Client: The site centres on an isoleucine flanked by a glutamate and a phenylalanine, in a rhodanese domain-containing protein from Pseudomonadota.

The target sequence is: MYFKKLGHILFFMMMMCFSVVSNAETVWIDVRSAVEHSIDNIEGDARISHDDIVAGVSEIFPDKNTDIRLYCRSGNRAGKAILALKDAGYTNVSNAGGINDARRERGLN

My starting antibody Fv is: VH: QVQLVQSGAEVKKPGASVKVSCKASGYTFTKYGLHWVRQAPGQGLEWMGYIYLKYAKIKYNEKFKGKATMTSDTSASTAYMELSSLRSDDTAVYYCARIQSKDGIVDHYWGQGTTVTVSS VL: DIVMTQSPSTLSASVGDRVTITCKASQSVNNYLAWYQQKPGKAPKLLISDASTLQSGVPSRFSGSGSGTEFTLTISSLQPDDFATYFCQQLLRYPSTFGQGTKLEIK

Backbone model:
Amino acid sequence: MYFKKLGHILFFMMMMCFSVVSNAETVWIDVRSAVEHSIDNIEGDARISHDDIVAGVSEIFPDKNTDIRLYCRSGNRAGKAILALKDAGYTNVSNAGGINDARRERGLN
Amino acid sequence: QVQLVQSGAEVKKPGASVKVSCKASGYTFTKYGLHWVRQAPGQGLEWMGYIYLKYAKIKYNEKFKGKATMTSDTSASTAYMELSSLRSDDTAVYYCARIQSKDGIVDHYWGQGTTVTVSS
Amino acid sequence: DIVMTQSPSTLSASVGDRVTITCKASQSVNNYLAWYQQKPGKAPKLLISDASTLQSGVPSRFSGSGSGTEFTLTISSLQPDDFATYFCQQLLRYPSTFGQGTKLEIK
């Protein structure tokens, strides 16, 4: 009796904690060119060039607390884009390196 | 002058599909996101998703995944919403809209709406 | 999802009245809130953006206030053209969500 009820309480509490924690879904952004994206991309990810990153992110991810991970070919353009986003008030932005690094991190391929 | 002109009213039977069009004019079609919003009779507005060609992004409200498919034809400056496996509770007015959410200037433009009626 | 709750659902008022409509968000939407007016058979019309920014061509008797979780739309002196349904929309997080609407009726 007690173990079964305790298991239900723990499961419910885990689901509640998971719900609270999971409200910050990570957004992945390809900062490469349109041509690079058309040749190879991760389905569902937005493509916003590093030159347009602030305008694009503010339009489609306006929550400045959004967890954003950027990737490009090797990480360099993503680094430039991070600085611009931080200057625009995005507090939770990070570099995921190249597109293959982003795939490995997400368990894709 | 920004305009969004939608296709005409549709009457469909349950199980059919419908494709609503939204032709944009007065701006560069690919530079702005286009949202789809529905309104069931006597009810409020419900966001269905957006298509944002400039950023290669399509986002669906999870409620409408598998029901709705958003596409576009950039050469015709036209967006489409296809609804599949229609049921009577899909009866609504469907709007396309250019909605902005970034800080600062917000310009919203709405199509006139397309009434889709699903009845036996 | 962020739930937007409007009150009241229906409001009866006379020409010249001052009316307020409240919109509450289930979590903070900062200032990413729009107010719309909708008349029967018509698409929504944007009145207020960013919680308080009056749109061009909208009469100055309309105003918006609030931030975070609680917002108000105020019409300072009701005119015959103002009888309509009013909606709020949060634009911070997806899915973007609307309040259920407030129908403003002539008394």

How do they meet?

Consultant: All structures and outcomes here are computed, with nothing measured in a lab. Numbering runs sequentially along each chain, not by an antibody scheme.

That isoleucine, target Ile60, lies against heavy-chain Tyr52 and Tyr55. Heavy-chain Ser101 and Lys102 meet the neighbouring Glu59. Heavy-chain Lys54 and light-chain Arg93 form salt bridges with target Asp52 and Asp63, respectively. Each step builds on the best design so far, the parent sequence.

Client: Is the heavy-chain p.Tyr52Phe/light-chain p.Tyr32Arg variant going to bind the target worse?

Consultant: No, it is predicted to bind about equally, so the parent sequence stays. Phe52 rests against target Glu59 and Ile60 as the tyrosine does. Arg32 only grazes target Pro62, where Tyr32 packs, suggesting that this ring contributes little.

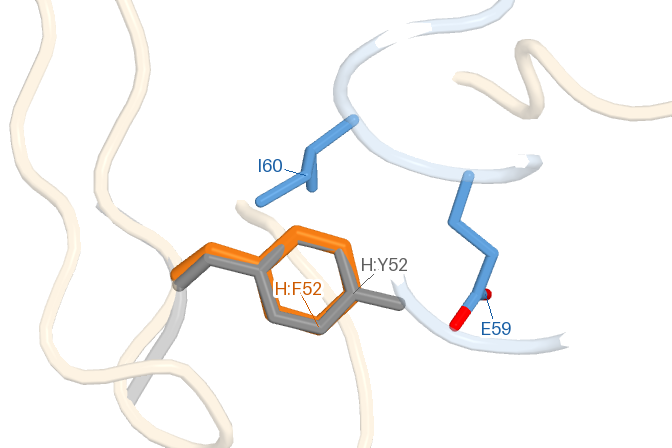
Heavy-chain p.Tyr52Phe beside target Glu59 and Ile60, with the old side chain gray, the new one orange and target residues blue. Throughout, dashed lines are the polar contacts of just the one model drawn; a bond that most other predictions lack is treated as absent in the text.

Client: What is the expected binding outcome of heavy-chain p.Tyr55Lys/p.Ile99Leu?

Consultant: Probably greatly diminished binding. Tyr55 hydrogen-bonds backbone to backbone with target Arg47 and covers Ile48, Gly56 and Ile60, while Ile99 has no stable contact. The variant cannot be placed reliably. Lysine may suit that nonpolar patch poorly, but neither substitution is isolated.

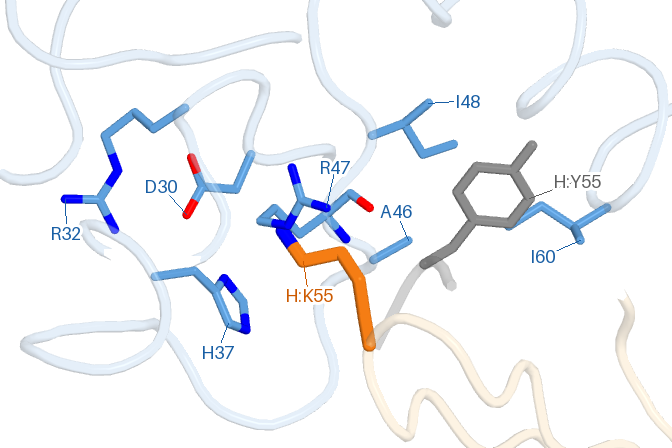
Heavy-chain p.Tyr55Lys laid onto the parent's pose, near target Arg47, Ile48 and Ile60.

Client: Choose one label for heavy-chain p.Ala56Glu/p.Ser101Lys: beneficial, detrimental, or neutral.

Consultant: Detrimental, with a large predicted loss. Ala56 brushes target His37, Asp45 and Arg47, and Ser101 hydrogen-bonds to the backbone of target Glu59. No dependable complex emerges afterwards. Either long, charged replacement might crowd a place where a small residue fits.

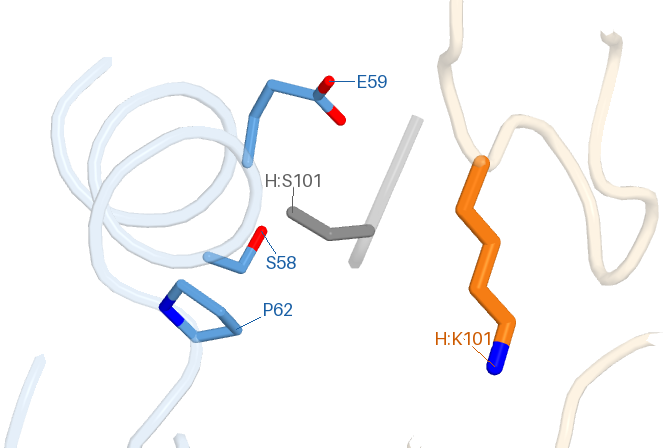
Heavy-chain p.Ser101Lys laid onto the parent's pose, near target Ser58, Glu59 and Pro62.

Client: In the computational model, does heavy-chain p.Tyr52Phe alone tighten or loosen the complex?

Consultant: Neither; the modelled complex is about unchanged, and the parent sequence keeps tyrosine. Both rings contact target Glu59 and Ile60, so the hydroxyl seems dispensable here.

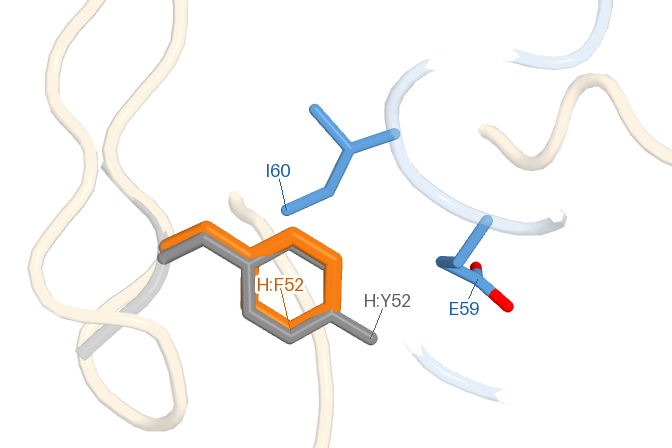
Heavy-chain p.Tyr52Phe with target Glu59 and Ile60.

Client: Is heavy-chain p.Ser101Glu/light-chain p.Leu92Ile going to bind worse?

Consultant: Yes, far worse in the prediction, with no trustworthy placement. Ser101 bonds to the backbone of target Glu59, and Leu92 sits against target Pro62 and Asp63. A new glutamate could repel Glu59, though isoleucine's different branching may also matter.

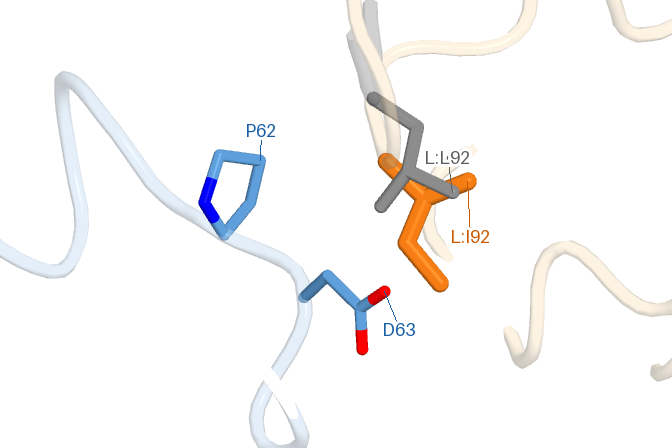
Light-chain p.Leu92Ile with target Pro62 and Asp63.

Client: What is the expected outcome of heavy-chain p.Ala56Gly/light-chain p.Tyr32Arg?

Consultant: Probably diminished binding. Ala56 only skims the target and Tyr32 leans on target Pro62; the variant's contacts are uncertain. Since Arg32 is tolerated in the first step, suspicion falls on glycine, which may make CDR-H2 too flexible.

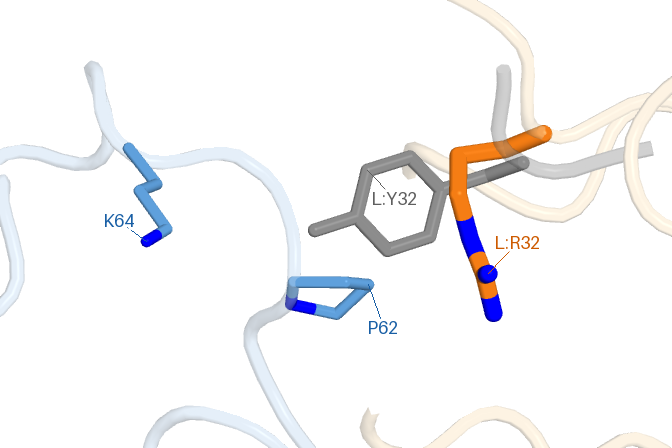
Light-chain p.Tyr32Arg with target Pro62 and Lys64.

Client: Is heavy-chain p.Leu53Pro beneficial, detrimental, or neutral?

Consultant: Strongly detrimental, as computed. Leu53 has no lasting target contact and the variant has no reliable pose, so contacts don't explain this. Proline restricts the backbone and may distort CDR-H2, which carries several contacting residues.

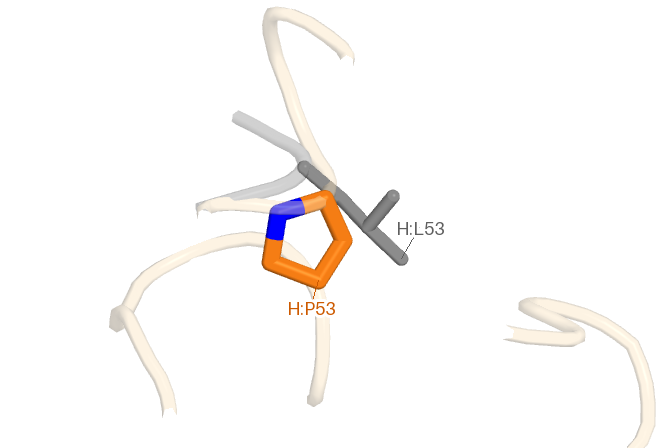
Heavy-chain p.Leu53Pro laid onto the parent's pose, with no target residue close enough to draw.

Client: Does heavy-chain p.Lys102Ser tighten or loosen the modelled complex?

Consultant: It loosens the modelled complex greatly. Lys102 lies along target Glu59, and with serine the arrangement becomes uncertain. Lysine's reach, and perhaps its positive charge beside that acid, appears to matter.

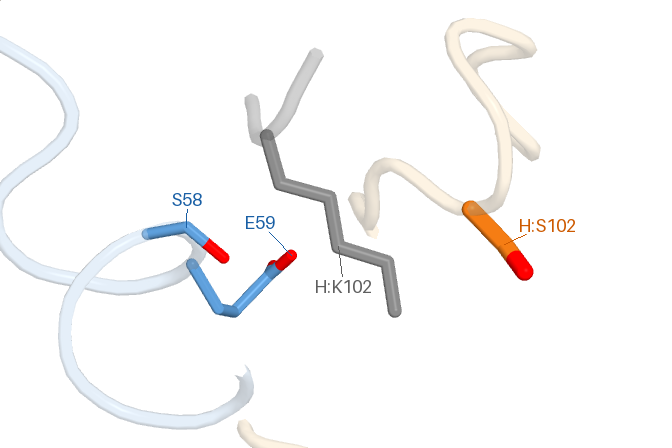
Heavy-chain p.Lys102Ser laid onto the parent's pose, near target Ser58 and Glu59.

Client: Is the heavy-chain p.Tyr55Asp variant going to bind worse?

Consultant: Yes, it is predicted to bind far worse, and no convincing pose remains. Aspartate could in principle keep the backbone bond to target Arg47, but it cannot cover Ile48, Gly56 and Ile60 like a ring. Together with the lysine variant, this suggests the patch favors nonpolar bulk over either charge.

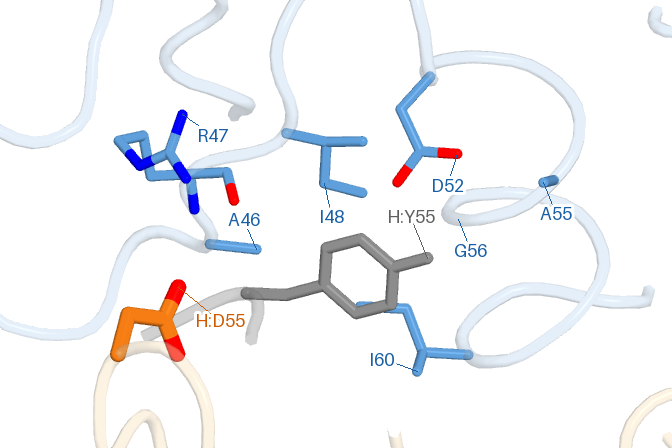
Heavy-chain p.Tyr55Asp laid onto the parent's pose, near target Arg47, Ile48, Asp52, Gly56 and Ile60.

Client: What should I expect from heavy-chain p.Tyr52Asp/p.Ile99Glu?

Consultant: Expect greatly diminished binding, with no dependable placement. Tyr52 contacts target Glu59 and Ile60, whereas Ile99 has no steady partner there. Trading a ring for an acid beside Glu59 is a plausible cause, but Glu99 could also disturb CDR-H3.

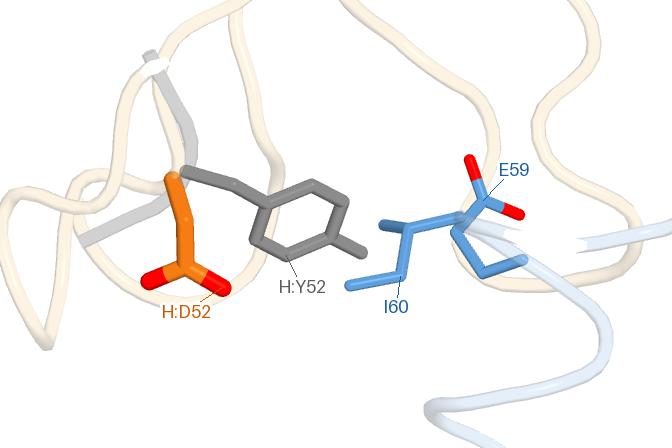
Heavy-chain p.Tyr52Asp laid onto the parent's pose, near target Glu59 and Ile60.

Client: Which label fits heavy-chain p.Lys57Gln: beneficial, detrimental, or neutral?

Consultant: Detrimental, by a wide predicted margin. Lys57 hydrogen-bonds to the backbone of target Gly44 and rests on Ala46. The variant's contacts are unresolved, but the shorter, neutral glutamine may give up these interactions without supplying others.

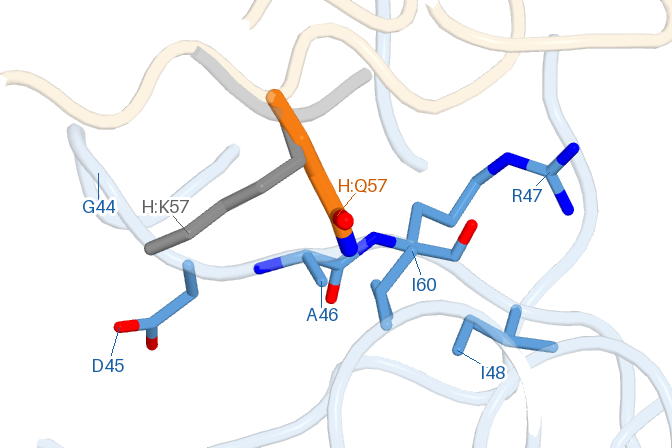
Heavy-chain p.Lys57Gln laid onto the parent's pose, near target Gly44, Ala46 and Ile60.

Client: Does heavy-chain p.Ala56Gln/p.Gln100Tyr tighten or loosen the complex?

Consultant: In the model it loosens the complex sharply, leaving no clear pose. Ala56 lightly touches target His37, Asp45 and Arg47, and Gln100 grazes target Glu59. Either larger residue might lack room. Every variant so far that replaces Ala56 loses ground, though always with another substitution present.

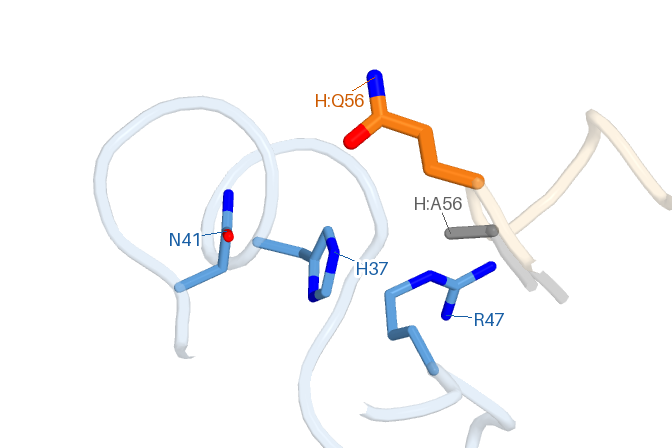
Heavy-chain p.Ala56Gln laid onto the parent's pose, near target His37, Asn41 and Arg47.

Client: Is heavy-chain p.Lys57Tyr/light-chain p.Tyr94Arg going to bind worse?

Consultant: No, far better by prediction, and it becomes the parent sequence. Tyr57 gives up lysine's bond to target Gly44, keeps Ala46 and reaches Ile60 and Phe61. Arg94, like Tyr94, only brushes target Glu59 and Ile60, and now Pro62 too. Heavy-chain Tyr50 also settles against Ile60. Broader hydrophobic coverage is a plausible explanation, but neither substitution can take sole credit.

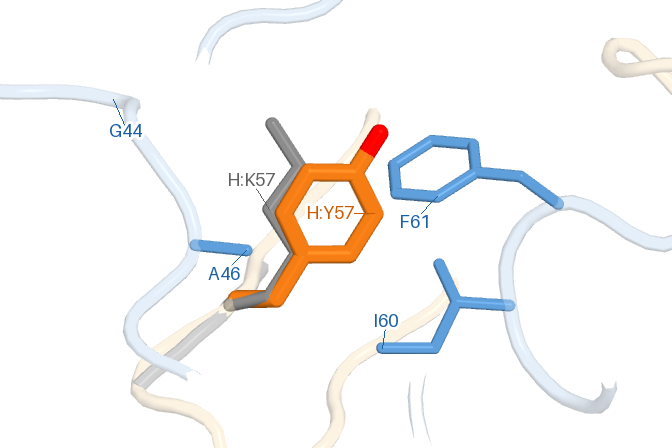
Heavy-chain p.Lys57Tyr with target Gly44, Ala46, Ile60 and Phe61.

Client: What is the expected binding outcome of heavy-chain p.Tyr57Val/light-chain p.Leu92Met?

Consultant: Probably much diminished binding, so neither is kept. The pose shifts: Val57 meets target Glu43 instead of Ala46, Ile60 and Phe61, and Met92 loses leucine's contact with target Asp63. Heavy-chain Tyr50 leaves Ile60, and light-chain Arg93 loses its salt bridge to Asp63. Valine may be too short to span the patch, though methionine could share the blame.

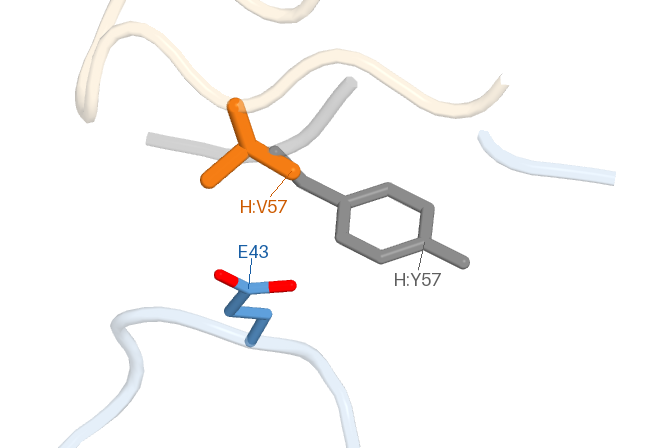
Heavy-chain p.Tyr57Val near target Glu43, with the old binder laid onto the new pose.

Client: Choose a label for heavy-chain p.Tyr52Phe on the current parent sequence: beneficial, detrimental, or neutral.

Consultant: Beneficial in the prediction, and it is carried forward. In this background Tyr52 hydrogen-bonds to target Glu59. Phenylalanine loses that bond but stays against Glu59 and Ile60, while heavy-chain Lys102 regains its packing with Glu59. Removing the hydroxyl may free the glutamate to meet the lysine. The same substitution is neutral in the starting design, so its value appears to depend on its surroundings.

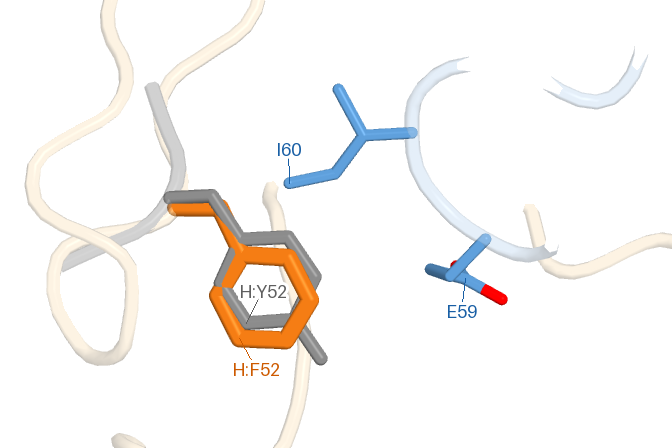
Heavy-chain p.Tyr52Phe next to target Glu59 and Ile60.

Client: Which design is best overall?

Consultant: The one carrying heavy-chain p.Tyr52Phe/p.Lys57Tyr and light-chain p.Tyr94Arg. It is predicted to bind far better than the start, with a confidently modelled interface.

Its sequence is: VH: QVQLVQSGAEVKKPGASVKVSCKASGYTFTKYGLHWVRQAPGQGLEWMGYIFLKYAYIKYNEKFKGKATMTSDTSASTAYMELSSLRSDDTAVYYCARIQSKDGIVDHYWGQGTTVTVSS VL: DIVMTQSPSTLSASVGDRVTITCKASQSVNNYLAWYQQKPGKAPKLLISDASTLQSGVPSRFSGSGSGTEFTLTISSLQPDDFATYFCQQLLRRPSTFGQGTKLEIK

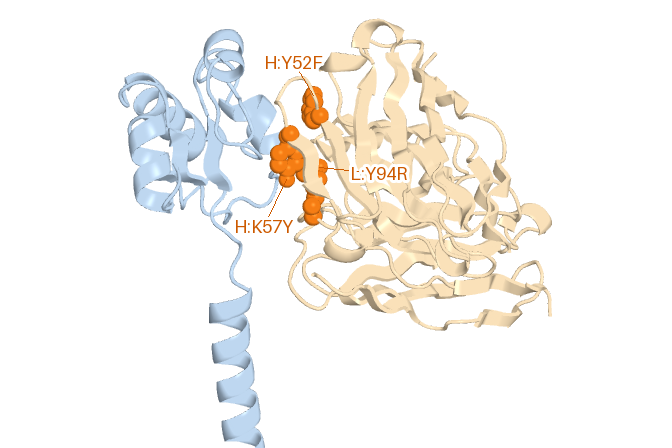
The whole final complex, with the target pale blue, the binder pale orange and side chains that differ from the start as orange spheres.

Client: What does this target want from a binder?

Consultant: The predictions favor aromatic rings around target Ile60. Heavy-chain Phe52, Tyr55 and Tyr57 all touch it. Tyr55 also covers target Ile48 and Gly56 and hydrogen-bonds to Asp52 and the Arg47 backbone, while Tyr57 extends over target Ala46 and Phe61. In the final complex, light-chain Arg94 lies against Ile60 too and bonds to its backbone.

Around that centre, they favor long, positive side chains facing the target's acids: heavy-chain Lys54 at Asp52, heavy-chain Lys102 at Glu59 and light-chain Arg93 at Asp63. Of these, only Lys102 is tested by substitution. Light-chain Leu92 and Tyr32 complete the edge at target Asp63 and Pro62, respectively.

They disfavor charged replacements for the heavy-chain rings at 52 and 55, glutamine or valine at 57, proline at 53 and serine at 102. Heavy-chain Ala56 and Ser101 seem best left alone, although that advice, like the warnings about Asp52 and Val57 in that chain, rests on paired substitutions.